The binder in this study covered a patch of gamma-aminobutyric acid receptor-associated protein-like 1 (GABARAPL1) where a lysine-rich helix, a strand and nearby loops meet. The surface mixed hydrophobic side chains with plenty of positive charge.

Target sequence: MKFQYKEDHPFEYRKKEGEKIRKKYPDRVPVIVEKAPKARVPDLDKRKYLVPSDLTVGQFYFLIRKRIHLRPEDALFFFVNNTIPPTSATMGQLYEDNHEEDYFLYVAYSDESVYGK

The starting binder was an antibody Fv: VH: QVQLVQSGAEVKKPGSSVKVSCKASGYGFEFGVISWVRQAPGQGLEWIGGIDTYYGTTNYNAKFQGRVTITVDKSTTTAYMELSSLRSEDTAVYFCARVEIQIDYDKMDVWGQGTTVTVSS VL: DIQMTQSPSSLSASVGDRVTITCKASQSIDSDLAWYQQKPGKAPKFLIYAASNRASGVPDRFSGSGSGTDFTLTISSLQPEDFATYFCQQSDTILYTFGQGTKLEIK

Co-folded model of the target and the binder:
């Protein structure tokens, strides 16, 4: 999946940030959240999030929906490693299973259930 | 509008305790940290400790470890700092501050008005 | 503990002067340094974060620089309202520490 954060910053920069924040706030996980290509939803006003490890994916959906001002009837999907994560998983478990070598978890969001459509 | 409003001034005797409140409003209380900082008359700023408002996890300056307890009440978005076994050198203005934690920086961007605590016999 | 040492402890300068205040950390803190301005009887005001970024509403005559252990706050053209005490603060660890402060007097 394509993330602007990776295009804006070299790997060593990102890895240094990720490692430091994991040491400083071990109960929280660093997440990059970006709009999927061609998605018809508003952009987020920021892309770097430090979320509680025991926050569920469903709770994180709700927070992102509020931040982009979605109505209850509007669809929102998250993609992690080309897969829609289960809403009952914690962000901590999602991070442990899917974080990249820079110690970030990368999440794309879209109004479509298929990435990049 | 982001605001921190602290409880009023206190006069205490040595050996007693003080509990200062810090009511937060206008932001997402559960995603940050509240820090406590004091300033004795004519002195600089001294960090006391802080609390993660989501987990209730505390970190204290070793100088105050064992005498300070920082707590939160999420339902009222209020933080508390209790300092026990007061001495005259604890006479200071006590500030709470919101720490906006970010991946690449922390910033104490909003401060309460301060609470004067006077310890005298 | 990471110790933060400011220099000078006080200084006097005239309106229009360029003023430089330094802050030294006892170990590397990368760029995890903030600067605060405090006027008598007031809470500190957030000025600079991440060593070099101005907080919202801070005039561009204020600038921060440095990384690692050595940091500088510069006021490029001192104004009467800049009379205050300035503090640096590290956030490299969860155990924050402040410098002892620099009192700036306008002469």
């Amino acid at each position: 999946m394509k993330f602007q954060y990776k295009e804006d910053h070299p790997f060593e920069y990102r890895k240094k940030e990720g490692e430091k924040i994991r040491k400083k706030y071990p109960d929280r996980v660093p997440v990059i959240v970006e709009k999927a290509p061609k998605a018809r939803v508003p952009d987020l006003d920021k892309r770097k999030y430090l979320v509680p490890s025991d926050l569920t994916v469903g709770q994180f959906y709700f927070l992102i929906r509020k931040r982009i001002h979605l109505r209850p009837e509007d669809a929102l999907f998250f993609f992690v490693n080309n897969t829609i994560p289960p809403t009952s998983a914690t962000m901590g478990q999602l991070y442990e299973d899917n974080h990249e070598e820079d110690y970030f978890l990368y999440v794309a969001y879209s109004d479509e259930s298929v990435y990049g459509k | 509008q982001v605001q921190l409003v602290q409880s009023g001034a206190e006069v205490k005797k040595p050996g007693s305790s003080v509990k200062v409140s810090c009511k937060a409003s206008g932001y997402g209380f559960e995603f940050g940290v509240i820090s406590w900082v004091r300033q004795a008359p004519g002195q600089g700023l001294e960090w006391i400790g802080g609390i993660d408002t989501y987990y209730g996890t505390t970190n204290y300056n070793a100088k105050f470890q064992g005498r300070v307890t920082i707590t939160v009440d999420k339902s009222t978005t209020t933080a508390y700092m209790e300092l026990s076994s007061l001495r005259s050198e604890d006479t200071a203005v006590y500030f709470c501050a919101r720490v906006e934690i970010q991946i690449d920086y922390d910033k104490m961007d909003v401060w309460g008005q301060g609470t004067t605590v006077t310890v005298s016999s | 503990d990471i110790q933060m040492t400011q220099s000078p402890s006080s200084l006097s300068a005239s309106v229009g002067d360029r003023v430089t205040i330094t802050c030294k950390a006892s170990q590397s803190i990368d760029s995890d340094l903030a600067w605060y301005q405090q006027k008598p009887g007031k809470a500190p005001k957030f000025l600079i974060y991440a060593a070099s970024n101005r907080a919202s509403g801070v005039p561009d005559r204020f600038s921060g620089s440095g990384s690692g252990t050595d940091f500088t706050l510069t006021i490029s053209s001192l104004q009467p309202e800049d009379f205050a005490t300035y503090f640096c603060q590290q956030s490299d660890t969860i155990l924050y520490t402040f410098g002892q402060g620099t009192k700036l007097e306008i002469k």

All structures and binding outcomes here were computed, not measured. Binder residues carry H: or L: for the heavy or light chain, target residues have no prefix, and numbering runs sequentially along each chain.

At the start, CDR-H3 lay against Y25 and the strand around Y49, CDR-H1 and CDR-H2 gathered around P52, and light-chain aspartates faced the helix lysines. A script made each design by mutating the incumbent, the best design so far.

The first design combined H:F31->M with L:Y96->L. The phenylalanine had rested on P52 and L63, while the tyrosine only grazed Y25. Predicted binding was essentially unchanged, so the incumbent stayed. Methionine kept P52 but lost L63, and leucine found no lasting partner. A new salt bridge between H:E100 and K46 may have offset the losses.

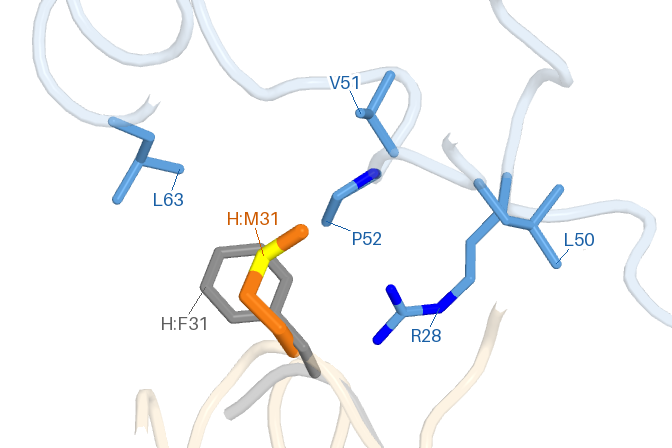
H:F31->M near P52 and L63, with the old side chain gray, the new one orange and target residues blue. These views use one predicted model apiece and draw its polar contacts as dashes; the text follows the consensus of the predictions, so the two can differ.

Next came H:E30->R and H:Q102->L. The glutamate had brushed R28, and the glutamine, in CDR-H3, lay loosely near I21, K46 and K48. The modelled interaction got stronger, and both mutations were kept. Arginine stayed peripheral, but H:L102 formed a backbone-to-backbone hydrogen bond with L50, and H:I103 moved from E17, P30 and K48 to K46 and R67. Better pairing with the target strand is a plausible cause, though neither mutation was tested alone.

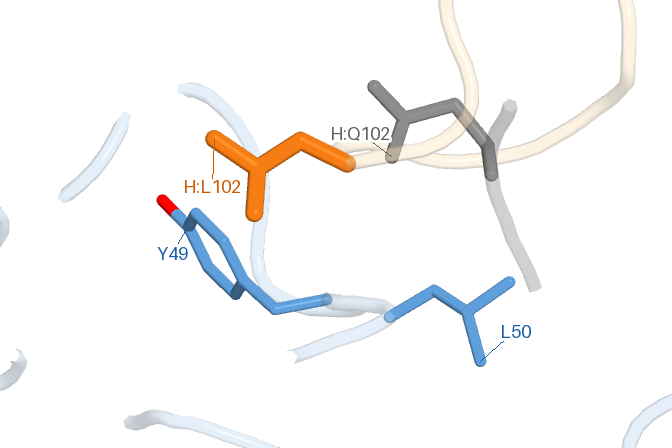
H:Q102->L beside Y49 and L50, with the old binder overlaid on the new pose.

H:R30->K was paired with H:Y55->L. The arginine had skimmed R28, whereas the CDR-H2 tyrosine lay against P52 and hydrogen-bonded to D54 and the backbones of D27 and S53. Computed binding went down. Lysine made no stable contact, and leucine touched D27 and P52 without the hydrogen bonds, suggesting that the tyrosine hydroxyl mattered.

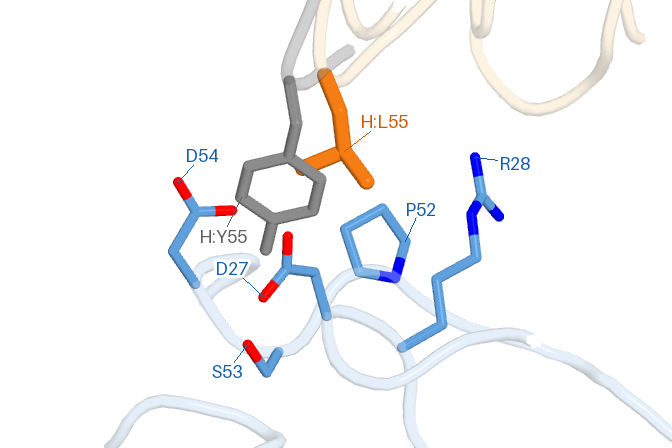
H:Y55->L among D27, P52, S53 and D54.

Another design joined the reversion H:L102->Q to L:L95->T. The heavy-chain leucine had held the backbone bond to L50, and the light-chain one had no regular partner. Predicted binding was greatly reduced. Glutamine hydrogen-bonded to K46 instead, and H:I103 slid back to its earlier contacts, so the loss probably reflected the undoing of the strand pairing.

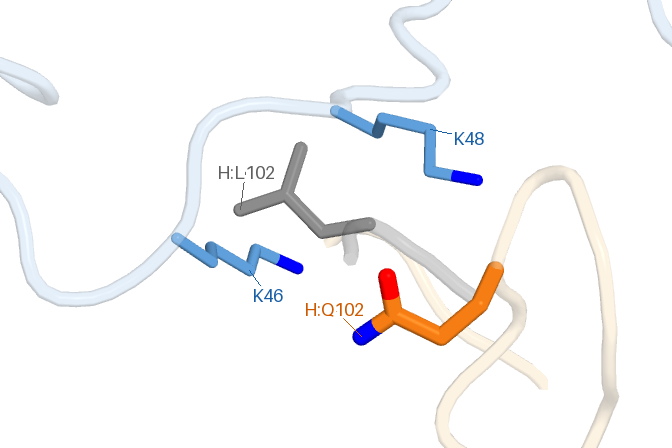
H:L102->Q near K46 and K48, with the old binder superimposed.

H:I101->L changed a CDR-H3 residue that sat against Y25, R28 and L50. Computed binding went up, making this the incumbent. Leucine retained Y25 and R28 and let go of L50. These contacts do not explain the gain, although moving the side chain's branch away from the backbone may have eased the loop's fit.

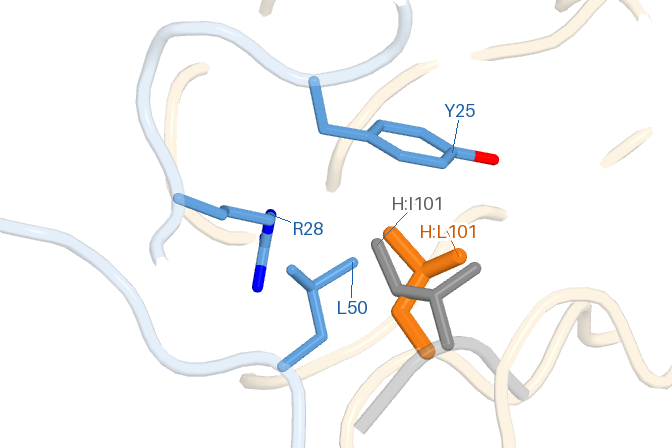
H:I101->L with Y25, R28 and L50.

H:L102->D replaced a leucine that now leaned on Y49 as well as bonding to L50. The modelled interaction got much weaker. Aspartate only grazed I21 and K48, the backbone bond vanished, and H:D104 lost its salt bridge to K46. Despite the nearby lysines, a small charged group seemed unable to seat the loop.

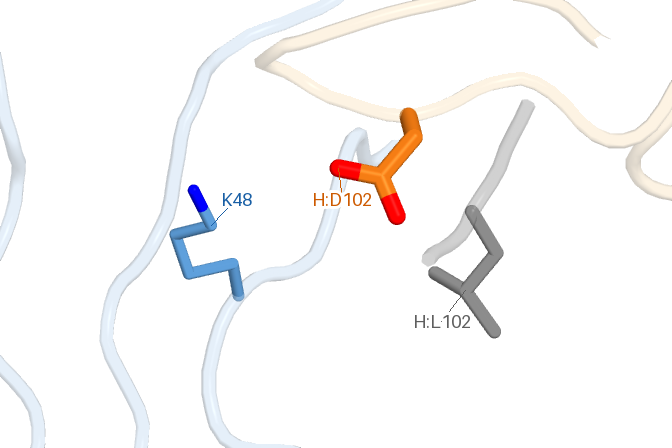
H:L102->D beside K48, with the old binder superimposed.

In the light chain, L:I29->W and L:T93->W replaced residues that lightly touched K20 and K24, respectively. The pair was predicted to diminish binding sharply. L:W93 reached I21 and L:W29 found no steady partner, while the pose shifted and heavy-chain contacts with P52, D54 and Y25 were lost. The added bulk probably pushed the binder out of position.

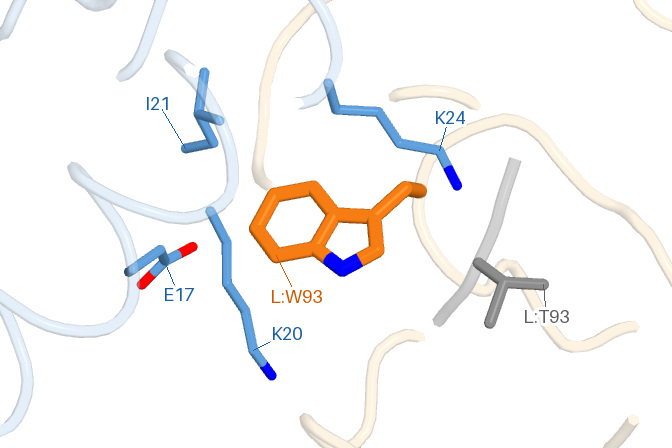
L:T93->W near K20, I21 and K24, with the old binder superimposed.

H:D106->W exchanged a CDR-H3 aspartate that formed a salt bridge with K24 and a hydrogen bond with Y25. Computed binding fell steeply. Tryptophan merely brushed K24, and the backbone bond between H:D104 and K48 disappeared. A large ring apparently could not stand in for a well-placed carboxylate.

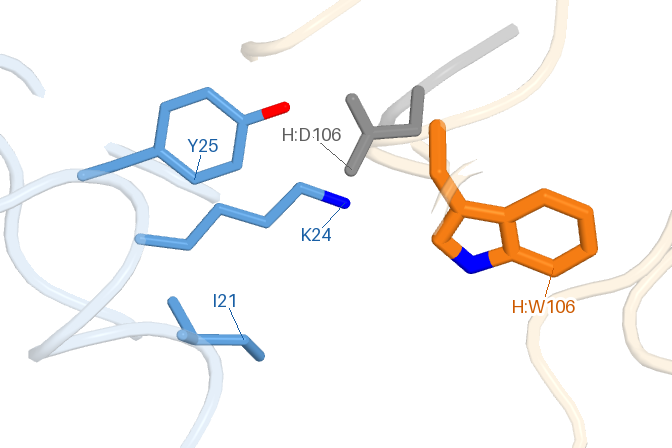
H:D106->W with I21, K24 and Y25.

H:G32->V came with L:I94->T. The CDR-H1 glycine had slight contact with R28, and the CDR-L3 isoleucine rested on Y25. Predicted binding was improved, and both mutations joined the incumbent. Threonine touched K24 as well as Y25. Valine had no consistent contact, but H:F31 gained L55 and H:Y55 gained R28. Either a more polar neighbour for K24 or a stiffer CDR-H1 could have helped.

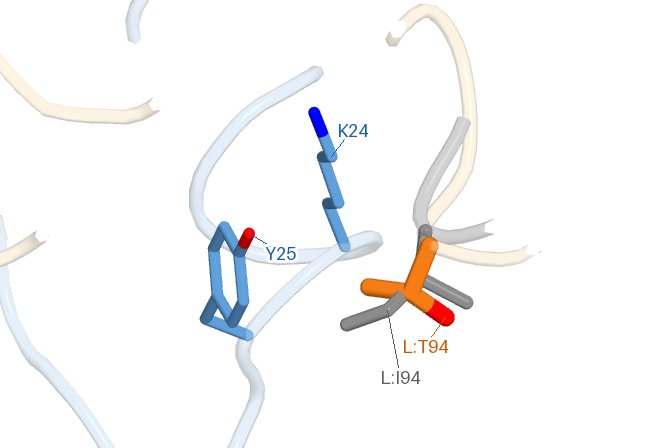
L:I94->T beside K24 and Y25.

In CDR-L1, L:I29->Y and L:D30->Y replaced an isoleucine that grazed K20 and an aspartate that formed salt bridges with K16 and K20. The modelled interaction became far weaker. L:Y30 lay against K16, L:Y29 made no lasting contact, and L:D92 also lost its bridge to K20. Poorer charge pairing with the helix was the likely cost.

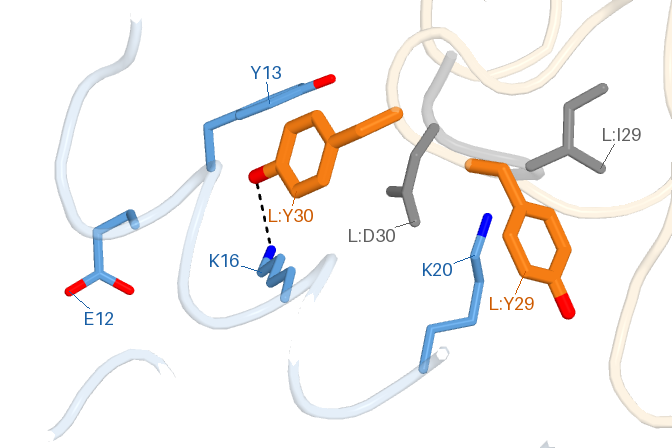
L:D30->Y and L:I29->Y near Y13, K16 and K20, with the old binder superimposed.

H:L102->M swapped one hydrophobic residue for another, at a leucine that by now touched Y49 and V51 alongside its bond to L50. Computed binding went down a long way. Methionine turned to K46, the backbone bond was lost, and H:I103 shifted toward P30, K48 and F104. This suggested that leucine's branched shape mattered beyond its hydrophobicity.

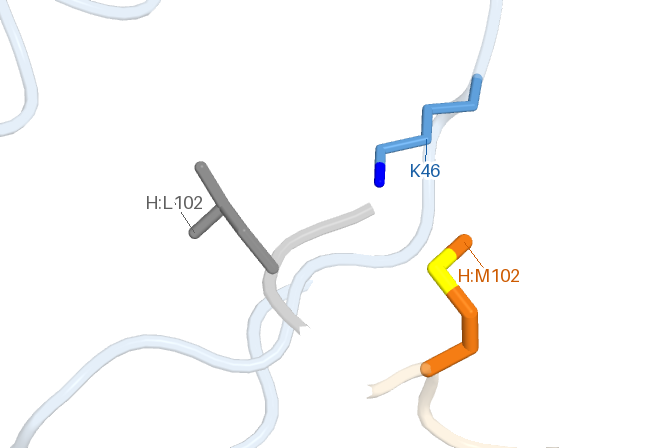
H:L102->M beside K46, with the old binder superimposed.

H:F31->Q and H:Y105->R replaced two aromatics. The phenylalanine had covered P52, L55 and L63, while the CDR-H3 tyrosine nestled against I21, K48 and L50 and hydrogen-bonded to E17. Predicted binding was much reduced. Glutamine kept only P52, and arginine formed a salt bridge with E17, which presumably could not repay the packing lost at the two sites.

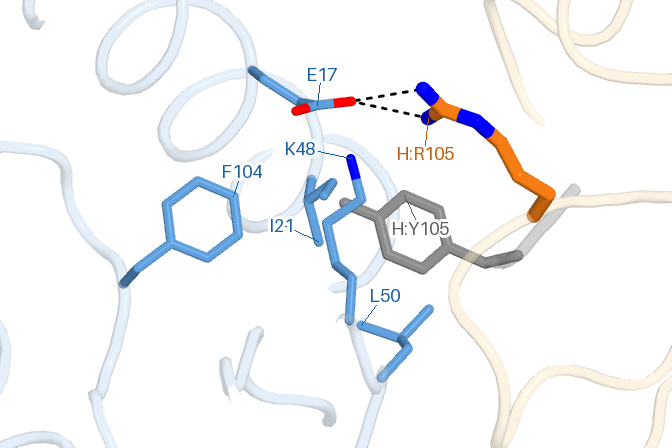
H:Y105->R among E17, I21, K48, L50 and F104.

H:L102->G removed the side chain that lay on Y49 and V51. It was predicted to diminish binding severely. Glycine hardly reached I21 and L50, and the backbone bond broke. Although that bond used only main-chain atoms, it seemed to need leucine to hold them in place.

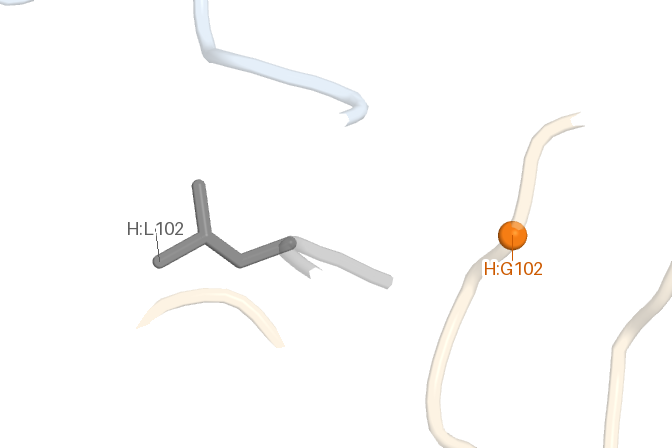
H:L102->G, with the old binder overlaid on the new pose.

In CDR-H2, H:D52->K reversed a charge paired with R28, and H:Y54->F took the hydroxyl from a tyrosine that touched P52 and hydrogen-bonded to D54. Computed binding dropped sharply. The binder could not be placed reliably, so no new contacts could be read. Repulsion from R28 and the missing hydrogen bond are both plausible causes.

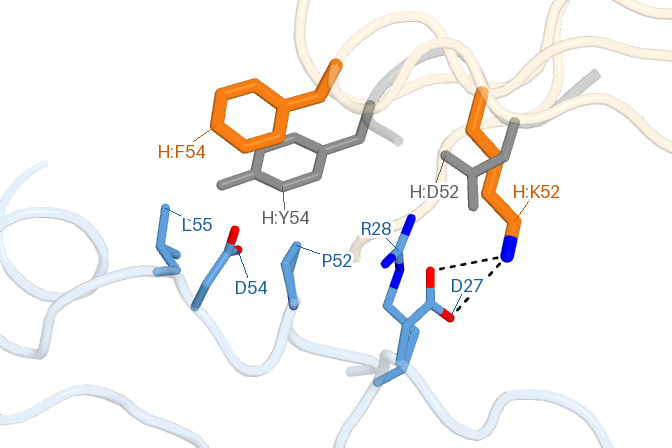
H:Y54->F and H:D52->K near R28, P52 and D54.

H:I103->L was combined with L:D30->N. The isoleucine had contacted K46, Y49 and R67, and the aspartate had bridged K16 and K20. The modelled interaction got far weaker. Leucine kept Y49 and R67 but not K46, asparagine only skimmed K16, and H:D104 lost its backbone bond to K48. The missing charge, a disturbed CDR-H3 or both may have been responsible.

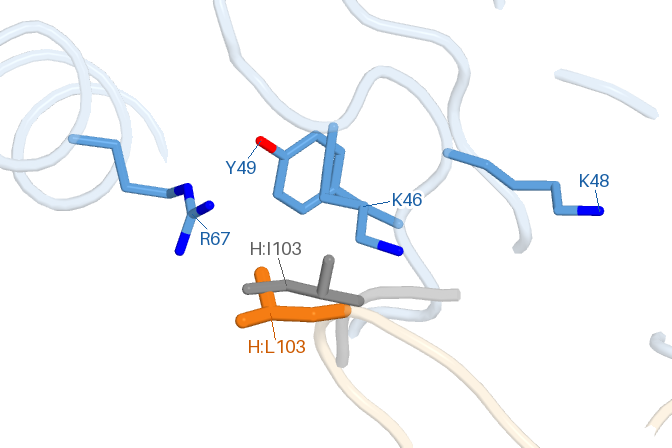
H:I103->L with K46, K48, Y49 and R67.

H:R30->W altered a CDR-H1 arginine in only glancing contact with L55 and Q59. Predicted binding was greatly reduced. Tryptophan found no stable partner, while H:L102 lost its bond to L50 and H:I103 moved toward P30 and K48. The effect appeared to be indirect, passing through CDR-H3 by a route the contacts do not reveal.

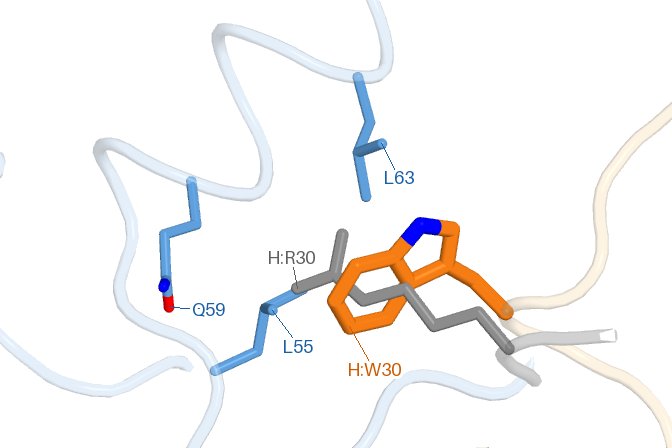
H:R30->W near L55, Q59 and L63.

The best design overall carried H:E30->R, H:G32->V, H:I101->L, H:Q102->L and L:I94->T. Its predicted binding was far better than that of the starting antibody, and its interface was modelled with confidence.

Final sequence: VH: QVQLVQSGAEVKKPGSSVKVSCKASGYGFRFVVISWVRQAPGQGLEWIGGIDTYYGTTNYNAKFQGRVTITVDKSTTTAYMELSSLRSEDTAVYFCARVELLIDYDKMDVWGQGTTVTVSS VL: DIQMTQSPSSLSASVGDRVTITCKASQSIDSDLAWYQQKPGKAPKFLIYAASNRASGVPDRFSGSGSGTDFTLTISSLQPEDFATYFCQQSDTTLYTFGQGTKLEIK

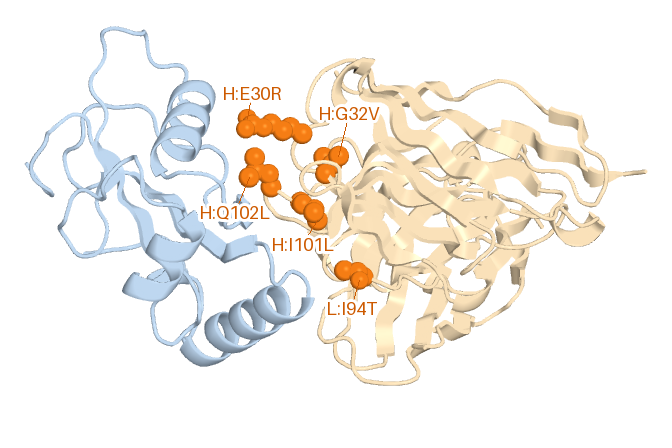
The final complex, with the target pale blue, the binder pale orange and the mutated side chains as orange spheres.

Taken together, the predictions favored a CDR-H3 paired with the target strand, through backbone bonds from H:L102 to L50 and from H:D104 to K48. Leucine was the only residue tried at H:102 that supported the L50 bond. Around it, they favored hydrophobic packing, with H:L101 on Y25 and R28, H:I103 on K46, Y49 and R67, and the ring of H:Y105 on I21 and L50.

The target's positive charges were best met by aspartates: L:D30, L:D32 and L:D92 around K16 and K20, H:D106 at K24, H:D52 at R28 and H:D104 at K46. The P52 region suited aromatics, with H:F31 covering hydrophobic surface and H:Y54 and H:Y55 hydrogen-bonding to D54.

The predictions disfavored designs that removed the aspartates tested, gave up the CDR-H2 hydroxyls or put glutamine, aspartate, methionine or glycine at H:102. They also disfavored bulky rings at the rim, where even a residue that hardly touched the target could apparently unsettle the central loop.